User: The target is the cation efflux system protein CusF from an unclassified Variovorax.

Target sequence: MAEGKVESVEPDSITISHGPVPSLKWPSMTMGFSKPDANAFAEVKPGDTVRFEFKEGGPMGYELLTVQRVQPGAKQ

Starting antibody Fv, with each chain numbered sequentially: VH: QVQLQQSGAELARPGASVKLSCKASGYTFTHGIIQWLKQRPGQGLEWIGAIIPGSGRTKFTQKFKDKATLTADKSSTTAYMQLSSLASEDSAVYYCARINLFFPGIDYWGQGTTLTVSS VL: QAVVTQESALTTSPGETVTLTCRSSTGAITEFHNVNWVQEKPDHLFTGLIGGTSNRLPGVPARFSGSLIGDKAALIITGAQTEDEAIYFCALQEHRTSVFGGGTKLTVL

Computed backbone of the complex, before any changes:
Amino acid sequence: MAEGKVESVEPDSITISHGPVPSLKWPSMTMGFSKPDANAFAEVKPGDTVRFEFKEGGPMGYELLTVQRVQPGAKQ
Amino acid sequence: QVQLQQSGAELARPGASVKLSCKASGYTFTHGIIQWLKQRPGQGLEWIGAIIPGSGRTKFTQKFKDKATLTADKSSTTAYMQLSSLASEDSAVYYCARINLFFPGIDYWGQGTTLTVSS
Amino acid sequence: QAVVTQESALTTSPGETVTLTCRSSTGAITEFHNVNWVQEKPDHLFTGLIGGTSNRLPGVPARFSGSLIGDKAALIITGAQTEDEAIYFCALQEHRTSVFGGGTKLTVL
Repeated sequence: MAEGKVESVEPDSITISHGPVPSLKWPSMTMGFSKPDANAFAEVKPGDTVRFEFKEGGPMGYELLTVQRVQPGAKQ
Repeated sequence: QVQLQQSGAELARPGASVKLSCKASGYTFTHGIIQWLKQRPGQGLEWIGAIIPGSGRTKFTQKFKDKATLTADKSSTTAYMQLSSLASEDSAVYYCARINLFFPGIDYWGQGTTLTVSS
Repeated sequence: QAVVTQESALTTSPGETVTLTCRSSTGAITEFHNVNWVQEKPDHLFTGLIGGTSNRLPGVPARFSGSLIGDKAALIITGAQTEDEAIYFCALQEHRTSVFGGGTKLTVL
């Protein structure tokens, strides 16, 4: 479970500038996450703040499970 | 086989503009951020800015905000940096380098483009 | 605006372990920072070594490692070789932005 700002949305992936992910010992980073299919998460646009879940796997390392838009300044 | 191939050396007069290119091959262009760096003789690396090829979103060091323009063309897998209002301090070697979005690191670098601004 | 500081020069011998450091003007470098290490060899040959502070990039020899030591990031070369003579840059990366240190010239004699 992580939060970040969407930097780009592509058919195969979403690029997110995310905060630290302590459970994985990740610093704040900009990373790509693969989509389960090209039409997944269609409401997500560059500039959105999102809360997201992902899993290890696939040729690109991490795959998105859920992506949920978050209002600016919201606590969640 | 990832490669960043930069355009050839440039000679320019003060006040002119120049557009440098960085052709990416061997990977999916949207899977990496392209950043640009400046190196003058005997100096370290100075970060200019970066572009996310998929969205076109950019970020610059304040010093270069009004000097540099970054673009990317997904169809040709080429990133560009335009430098305007050239002056002698813009004479340098300029690099493009990839920030890998799927494995942390600055992993591939272009060979550099030498820009000479002479009166 | 962070200033990233590195030793200007270090000398080592083949087979020795040498540690290069990277310090930030804004405070300690912690596990929540992202440090990259890059090697520059003659004729402007740049090669990435370490990303994410401790992750060796593919194809980089195992003698190169990255870690945190106290409040600094470190590049450790275990068993330096003569071909390791080069300039080494650290870059403190914050999302899409990078701040490069001045580079450490490593001499292997």

All structures and changes in binding here are computed predictions, not measurements.

What do heavy T30→S and heavy F102→L do?

Reply: The modelled interaction stays about the same, so the starting design remains the current lead. Heavy S30 lies against target E10 as threonine does. Heavy L102 keeps target M60 but gives up S13, G32 and F33, suggesting that the ring's wider reach is dispensable.

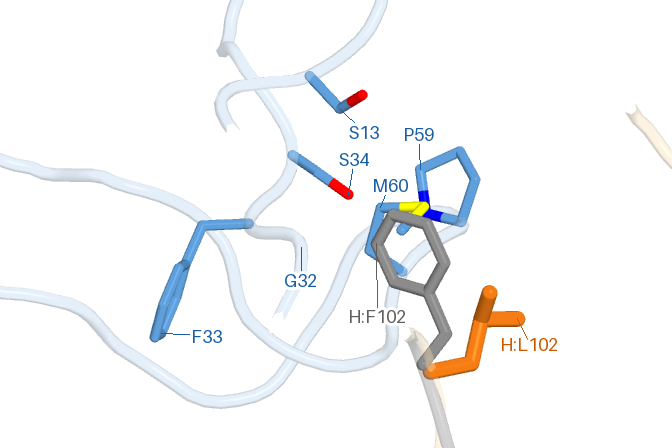
Heavy F102→L near target S13, G32, F33 and M60, with the old side chain gray, the new one orange and target residues blue. Here and below, any dashes link polar atoms that lie close in one sampled model; the description keeps to bonds found in a majority of the models.

User: And light R96→Y with light T97→P?

Reply: The modelled interaction gets stronger, and this variant becomes the current lead. Light 96 trades a salt bridge to target E7 for glancing contact with E7 and T30, while light 97 has no lasting contact either way. Heavy P104 gains packing against target M29 and M31, so the benefit may be indirect.

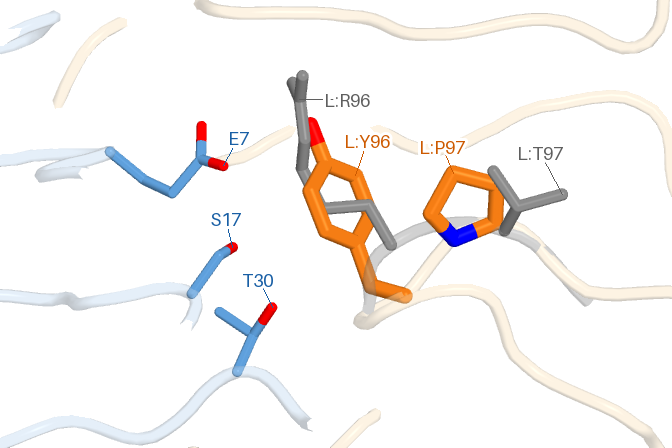
Light R96→Y and T97→P, with target E7, S17 and T30.

User: What about heavy G54→A and heavy L101→V?

Reply: They weaken the modelled interaction. Heavy A54 settles against target E10, but the shorter heavy V101 loses leucine's packing with target T15, T30 and M31, though its backbone hydrogen bond to G32 survives. This CDR-H3 position may need leucine's reach.

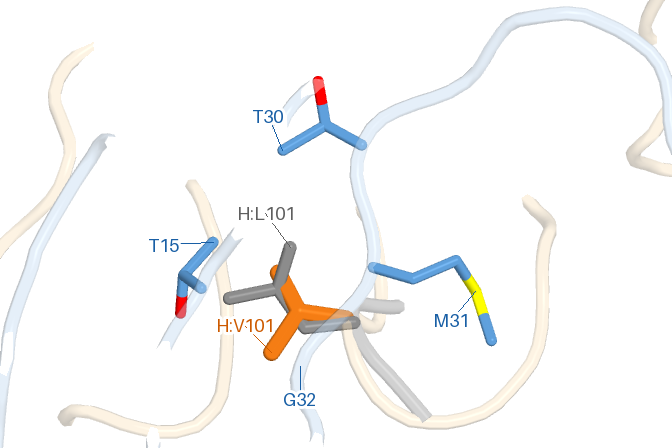
Heavy L101→V beside target T15, T30, M31 and G32.

User: Heavy T30→I with heavy L101→S?

Reply: The modelled interaction becomes much weaker. Heavy 30 still meets target E10, whereas heavy S101 keeps only the backbone bond to target G32. A small polar side chain probably cannot cover the strand surface that leucine buries.

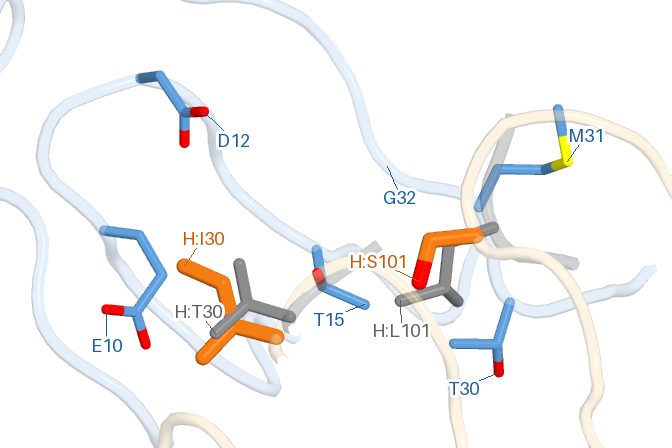
Heavy L101→S and T30→I, with target E10, T15, T30, M31 and G32.

User: How do heavy G54→S and light Y96→L fare?

Reply: This variant has a much weaker modelled interaction. Heavy S54 adds a hydrogen bond to target S8, and light L96 rests on target T30. However, heavy S55 loses its hydrogen bonds to target E7 and S8, perhaps because replacing glycine disturbs CDR-H2.

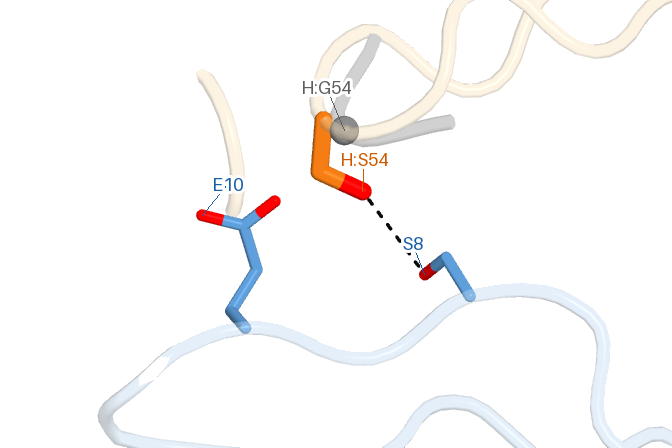
Heavy G54→S beside target S8 and E10.

User: What happens with heavy I33→P and light N55→H?

Reply: The modelled interaction weakens sharply. Light 55 goes from grazing target K25 to hydrogen bonding with its backbone, but proline removes heavy 33's contact with target T30. Heavy S55 also loses its bonds to target E7 and S8, and these losses may outweigh the gain.

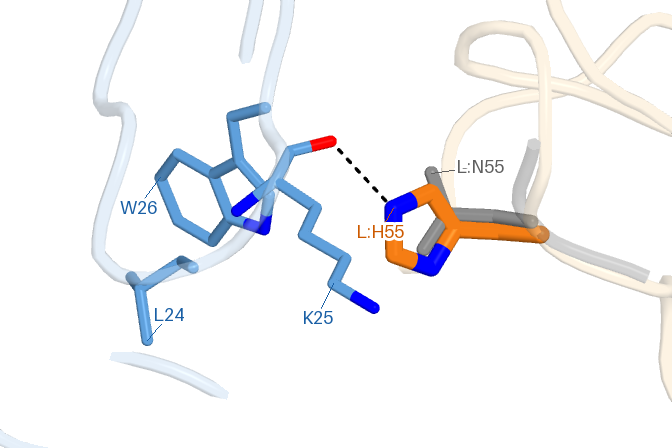
Light N55→H near target L24, K25 and W26.

User: And heavy L101→Q with light H95→D?

Reply: Together they make the modelled interaction far weaker. Heavy Q101 exchanges leucine's packing for a hydrogen bond to target T15. Light D95 loses all of histidine's contacts, with target S17, H18, S28 and M29. Either edit could account for the drop.

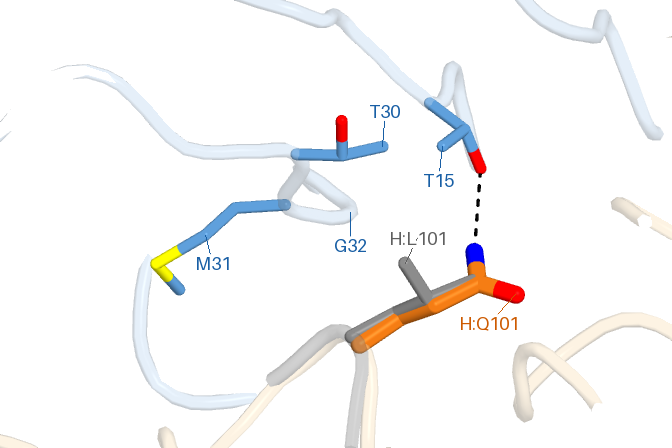
Heavy L101→Q beside target T15, T30, M31 and G32.

User: Heavy G54→S with light N34→W?

Reply: The modelled interaction is much weaker. Tryptophan extends light 34's contact from target M29 to W26 and P27. Yet heavy S54 again bonds to target S8 while heavy S55 loses its hold on target E7 and S8, which hints that glycine suits this loop better.

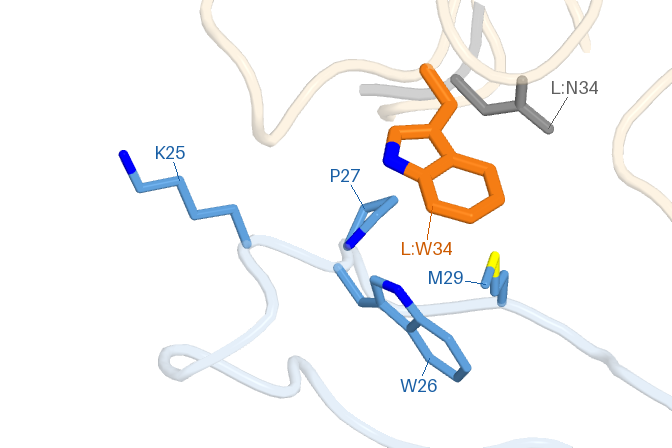
Light N34→W near target W26, P27 and M29, with the old binder laid onto the new pose.

User: What about light N34→Y and light Y96→L?

Reply: The modelled interaction gets weaker. Light Y34 reaches target P27 as well as M29, but light L96 loses tyrosine's faint contacts with target E7 and T30. Heavy P104 also leaves target M31. The effects of the two edits cannot be separated here.

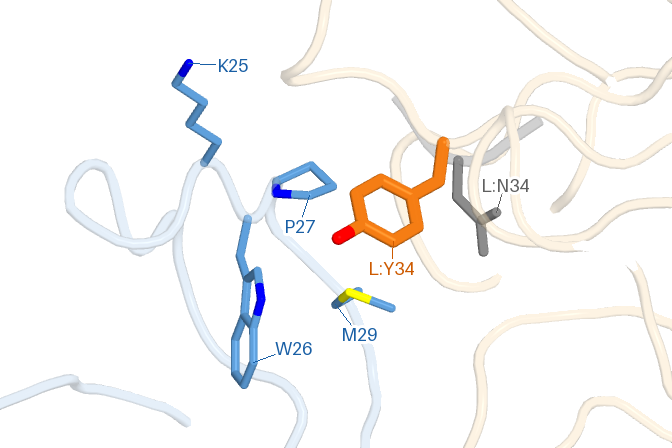
Light N34→Y near target P27 and M29, with the old binder laid onto the new pose.

User: How about heavy I52→T and heavy L101→S?

Reply: They greatly weaken the modelled interaction. Heavy 52 touches target E7 with either side chain, while serine at heavy 101 again forfeits target T15, T30 and M31. That missing packing looks the likelier cause.

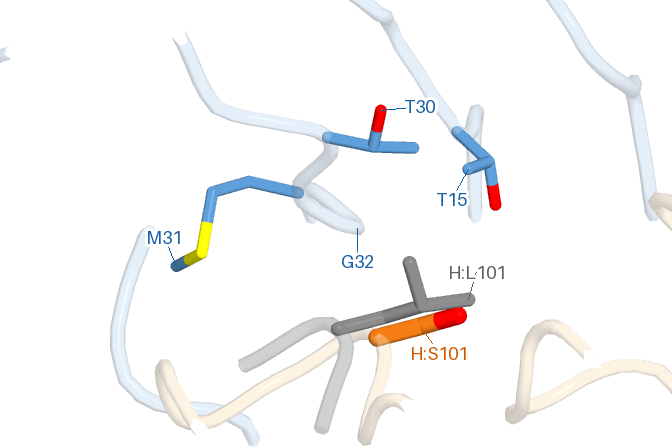
Heavy L101→S beside target T15, T30, M31 and G32.

User: Heavy H31→D with light N34→G?

Reply: The modelled interaction comes out far weaker. Heavy D31 loses histidine's hydrogen bond to target D12, whose negative charge may repel it, and only brushes target M60. Light G34, with no side chain, gives up target M29.

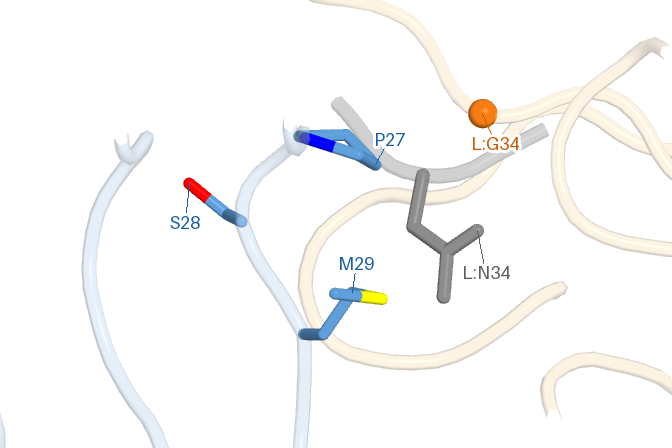
Light N34→G near target P27, S28 and M29.

User: What do heavy I52→V and heavy P104→A do?

Reply: They strengthen the modelled interaction, and both join the current lead. Heavy V52 keeps target E7, while heavy A104 retains target M29 but drops W26 and M31. Heavy F102 shifts from target G32 and F33 to G61 and Y62. Removing proline may let CDR-H3 settle differently, but the contacts do not clearly explain the gain.

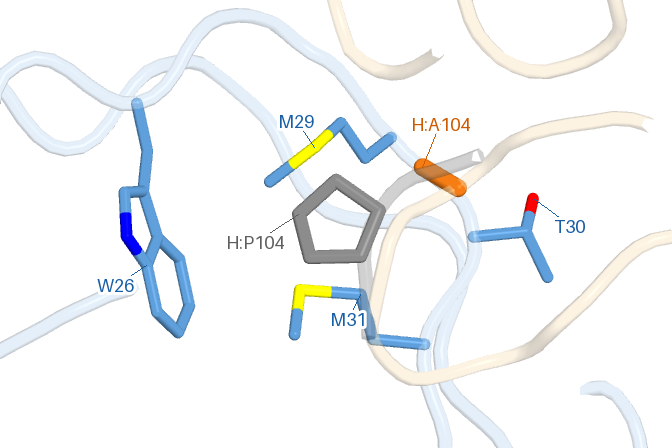
Heavy P104→A near target W26, M29 and M31.

User: And heavy T30→N with light T53→L?

Reply: The modelled interaction weakens. Heavy N30 adds a hydrogen bond to its contact with target E10, and light 53 only grazes target P27 before and after. Heavy I33 loses target T30 as light Y96 gains it, leaving no obvious cause.

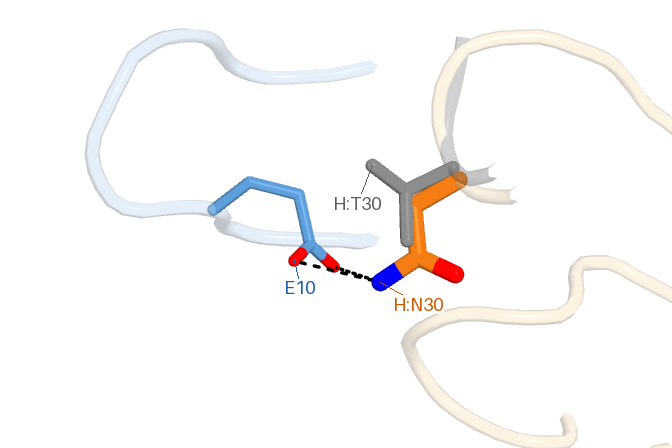
Heavy T30→N beside target E10.

User: What about light N34→Y and light P97→V?

Reply: The modelled interaction grows stronger, making this variant the current lead. Light N34 only skims target S28 and M29 in the preceding lead, whereas tyrosine lies against P27 and M29, nonpolar partners suited to a ring. Light 97 still has no stable contact, but neighbouring light Y96 now hydrogen bonds to target E7. The earlier variant with light Y34 has leucine at light 96, which may help explain the different outcomes.

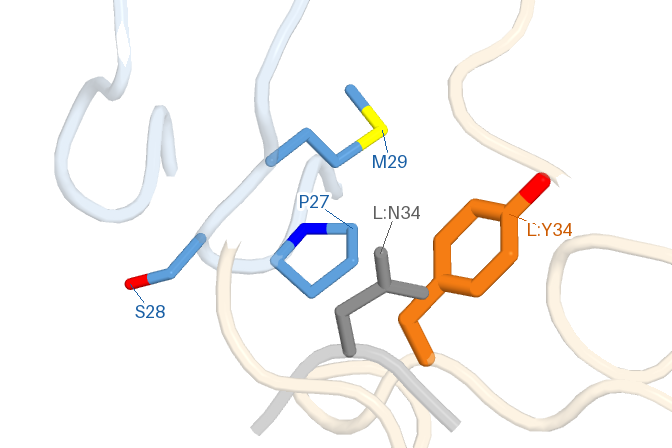
Light N34→Y beside target P27, S28 and M29.

User: Heavy V52→I with heavy G105→L?

Reply: The result is a weaker modelled interaction. Heavy 52 stays against target E7, and heavy 105 makes no lasting contact either way. Heavy F103 even gains target W26 and M29, so the contacts do not account for the decline.

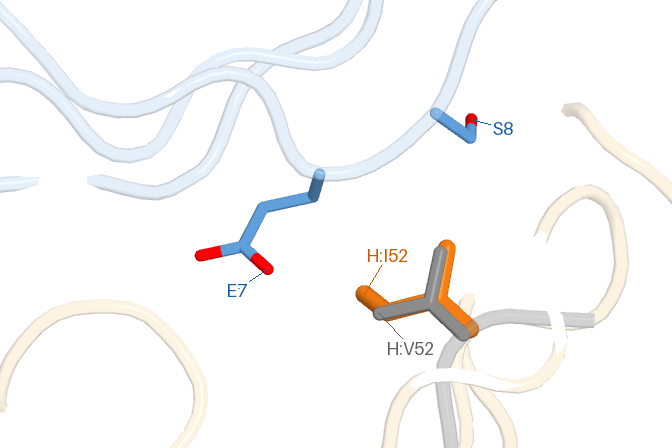
Heavy V52→I beside target E7 and S8.

User: How do light Y34→W and light E94→Y fare?

Reply: The modelled interaction gets much weaker. Light Y94 makes a new contact with target S28, but light W34 loses target P27, keeping only M29, and light Y96 loses its hydrogen bond to target E7. The added bulk may upset the fit.

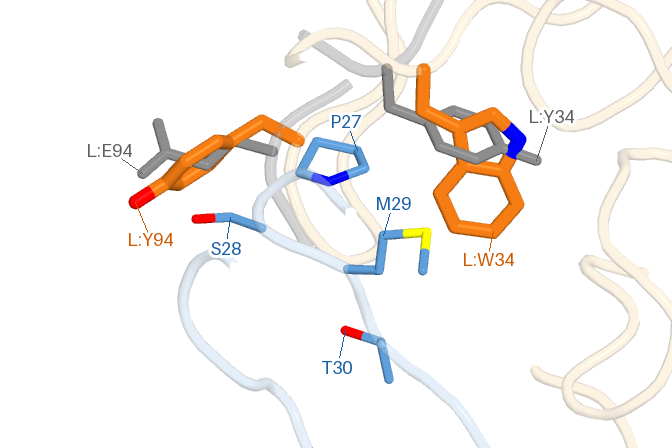
Light Y34→W and E94→Y, with target P27, S28, M29 and T30.

User: And heavy T30→D with heavy L101→M?

Reply: The modelled interaction is far weaker, and no reliable pose emerges, so the new contacts are unknown. Aspartate at heavy 30 might repel target E10, and methionine might not reproduce leucine's fit against target T15, T30 and M31, but both ideas are conjecture.

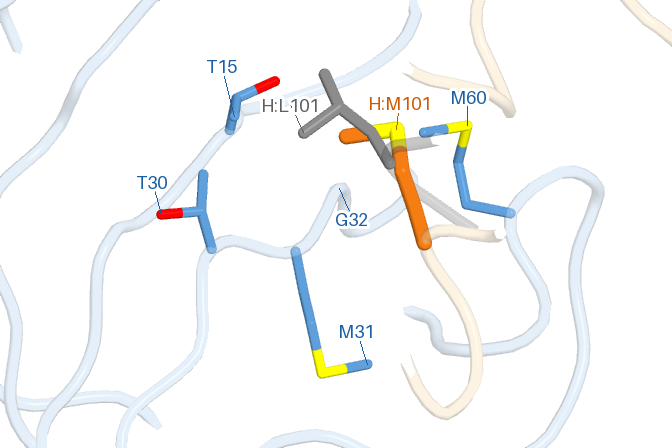
Heavy L101→M, with target T15, T30, M31, G32 and M60.

User: What about heavy H31→R and light Y34→N?

Reply: They leave the modelled interaction much weaker. Heavy R31 replaces a hydrogen bond to target D12 with a salt bridge and keeps target M60. Light N34 retains target P27 but loses M29. Losing the ring may be costly, though arginine could also contribute.

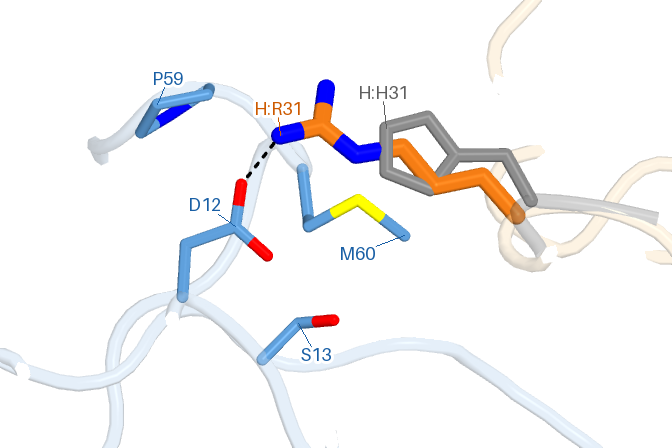
Heavy H31→R near target D12 and M60.

User: Which design is best overall?

Reply: The current lead, which differs from the start by heavy I52→V and P104→A and light N34→Y, R96→Y and T97→V. Its modelled interaction is much stronger than the starting design's, and its interface is predicted with confidence.

Its sequence: VH: QVQLQQSGAELARPGASVKLSCKASGYTFTHGIIQWLKQRPGQGLEWIGAIVPGSGRTKFTQKFKDKATLTADKSSTTAYMQLSSLASEDSAVYYCARINLFFAGIDYWGQGTTLTVSS VL: QAVVTQESALTTSPGETVTLTCRSSTGAITEFHYVNWVQEKPDHLFTGLIGGTSNRLPGVPARFSGSLIGDKAALIITGAQTEDEAIYFCALQEHYVSVFGGGTKLTVL

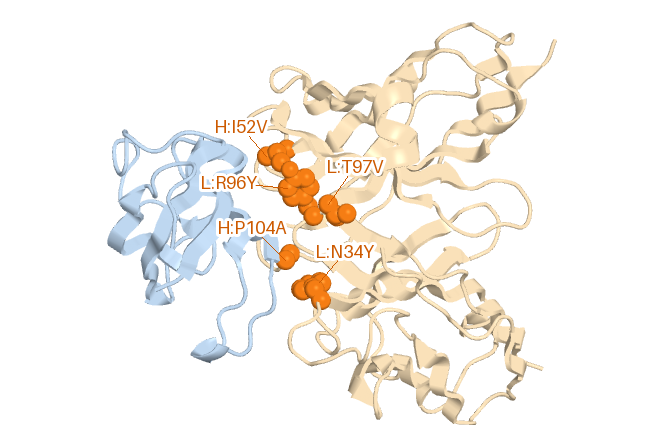
The whole final complex, with the target pale blue, the binder pale orange and side chains that differ from the start as orange spheres.

User: What does this target want from a binder?

Reply: Because the edits come in pairs, each preference is an inference. The predictions most consistently favor leucine at heavy 101, covering target T15, T30 and M31 while its backbone bonds to G32. Around target P27 to M29, they favor tyrosine at light 34, histidine at light 95 and a small alanine at heavy 104.

On the acidic side, the favored design surrounds target E7 with a compact heavy V52, hydrogen bonds from heavy S55 and light Y96, and a salt bridge from heavy R57. It also keeps glycine at heavy 54, threonine at heavy 30 against target E10, and histidine at heavy 31 against target D12.

The predictions argue against shorter or polar side chains at heavy 101, tryptophan or glycine at light 34, and aspartate at heavy 30, heavy 31 or light 95. Overall, they favor preserving well-fitted packing and existing hydrogen bonds over adding a polar contact at their expense.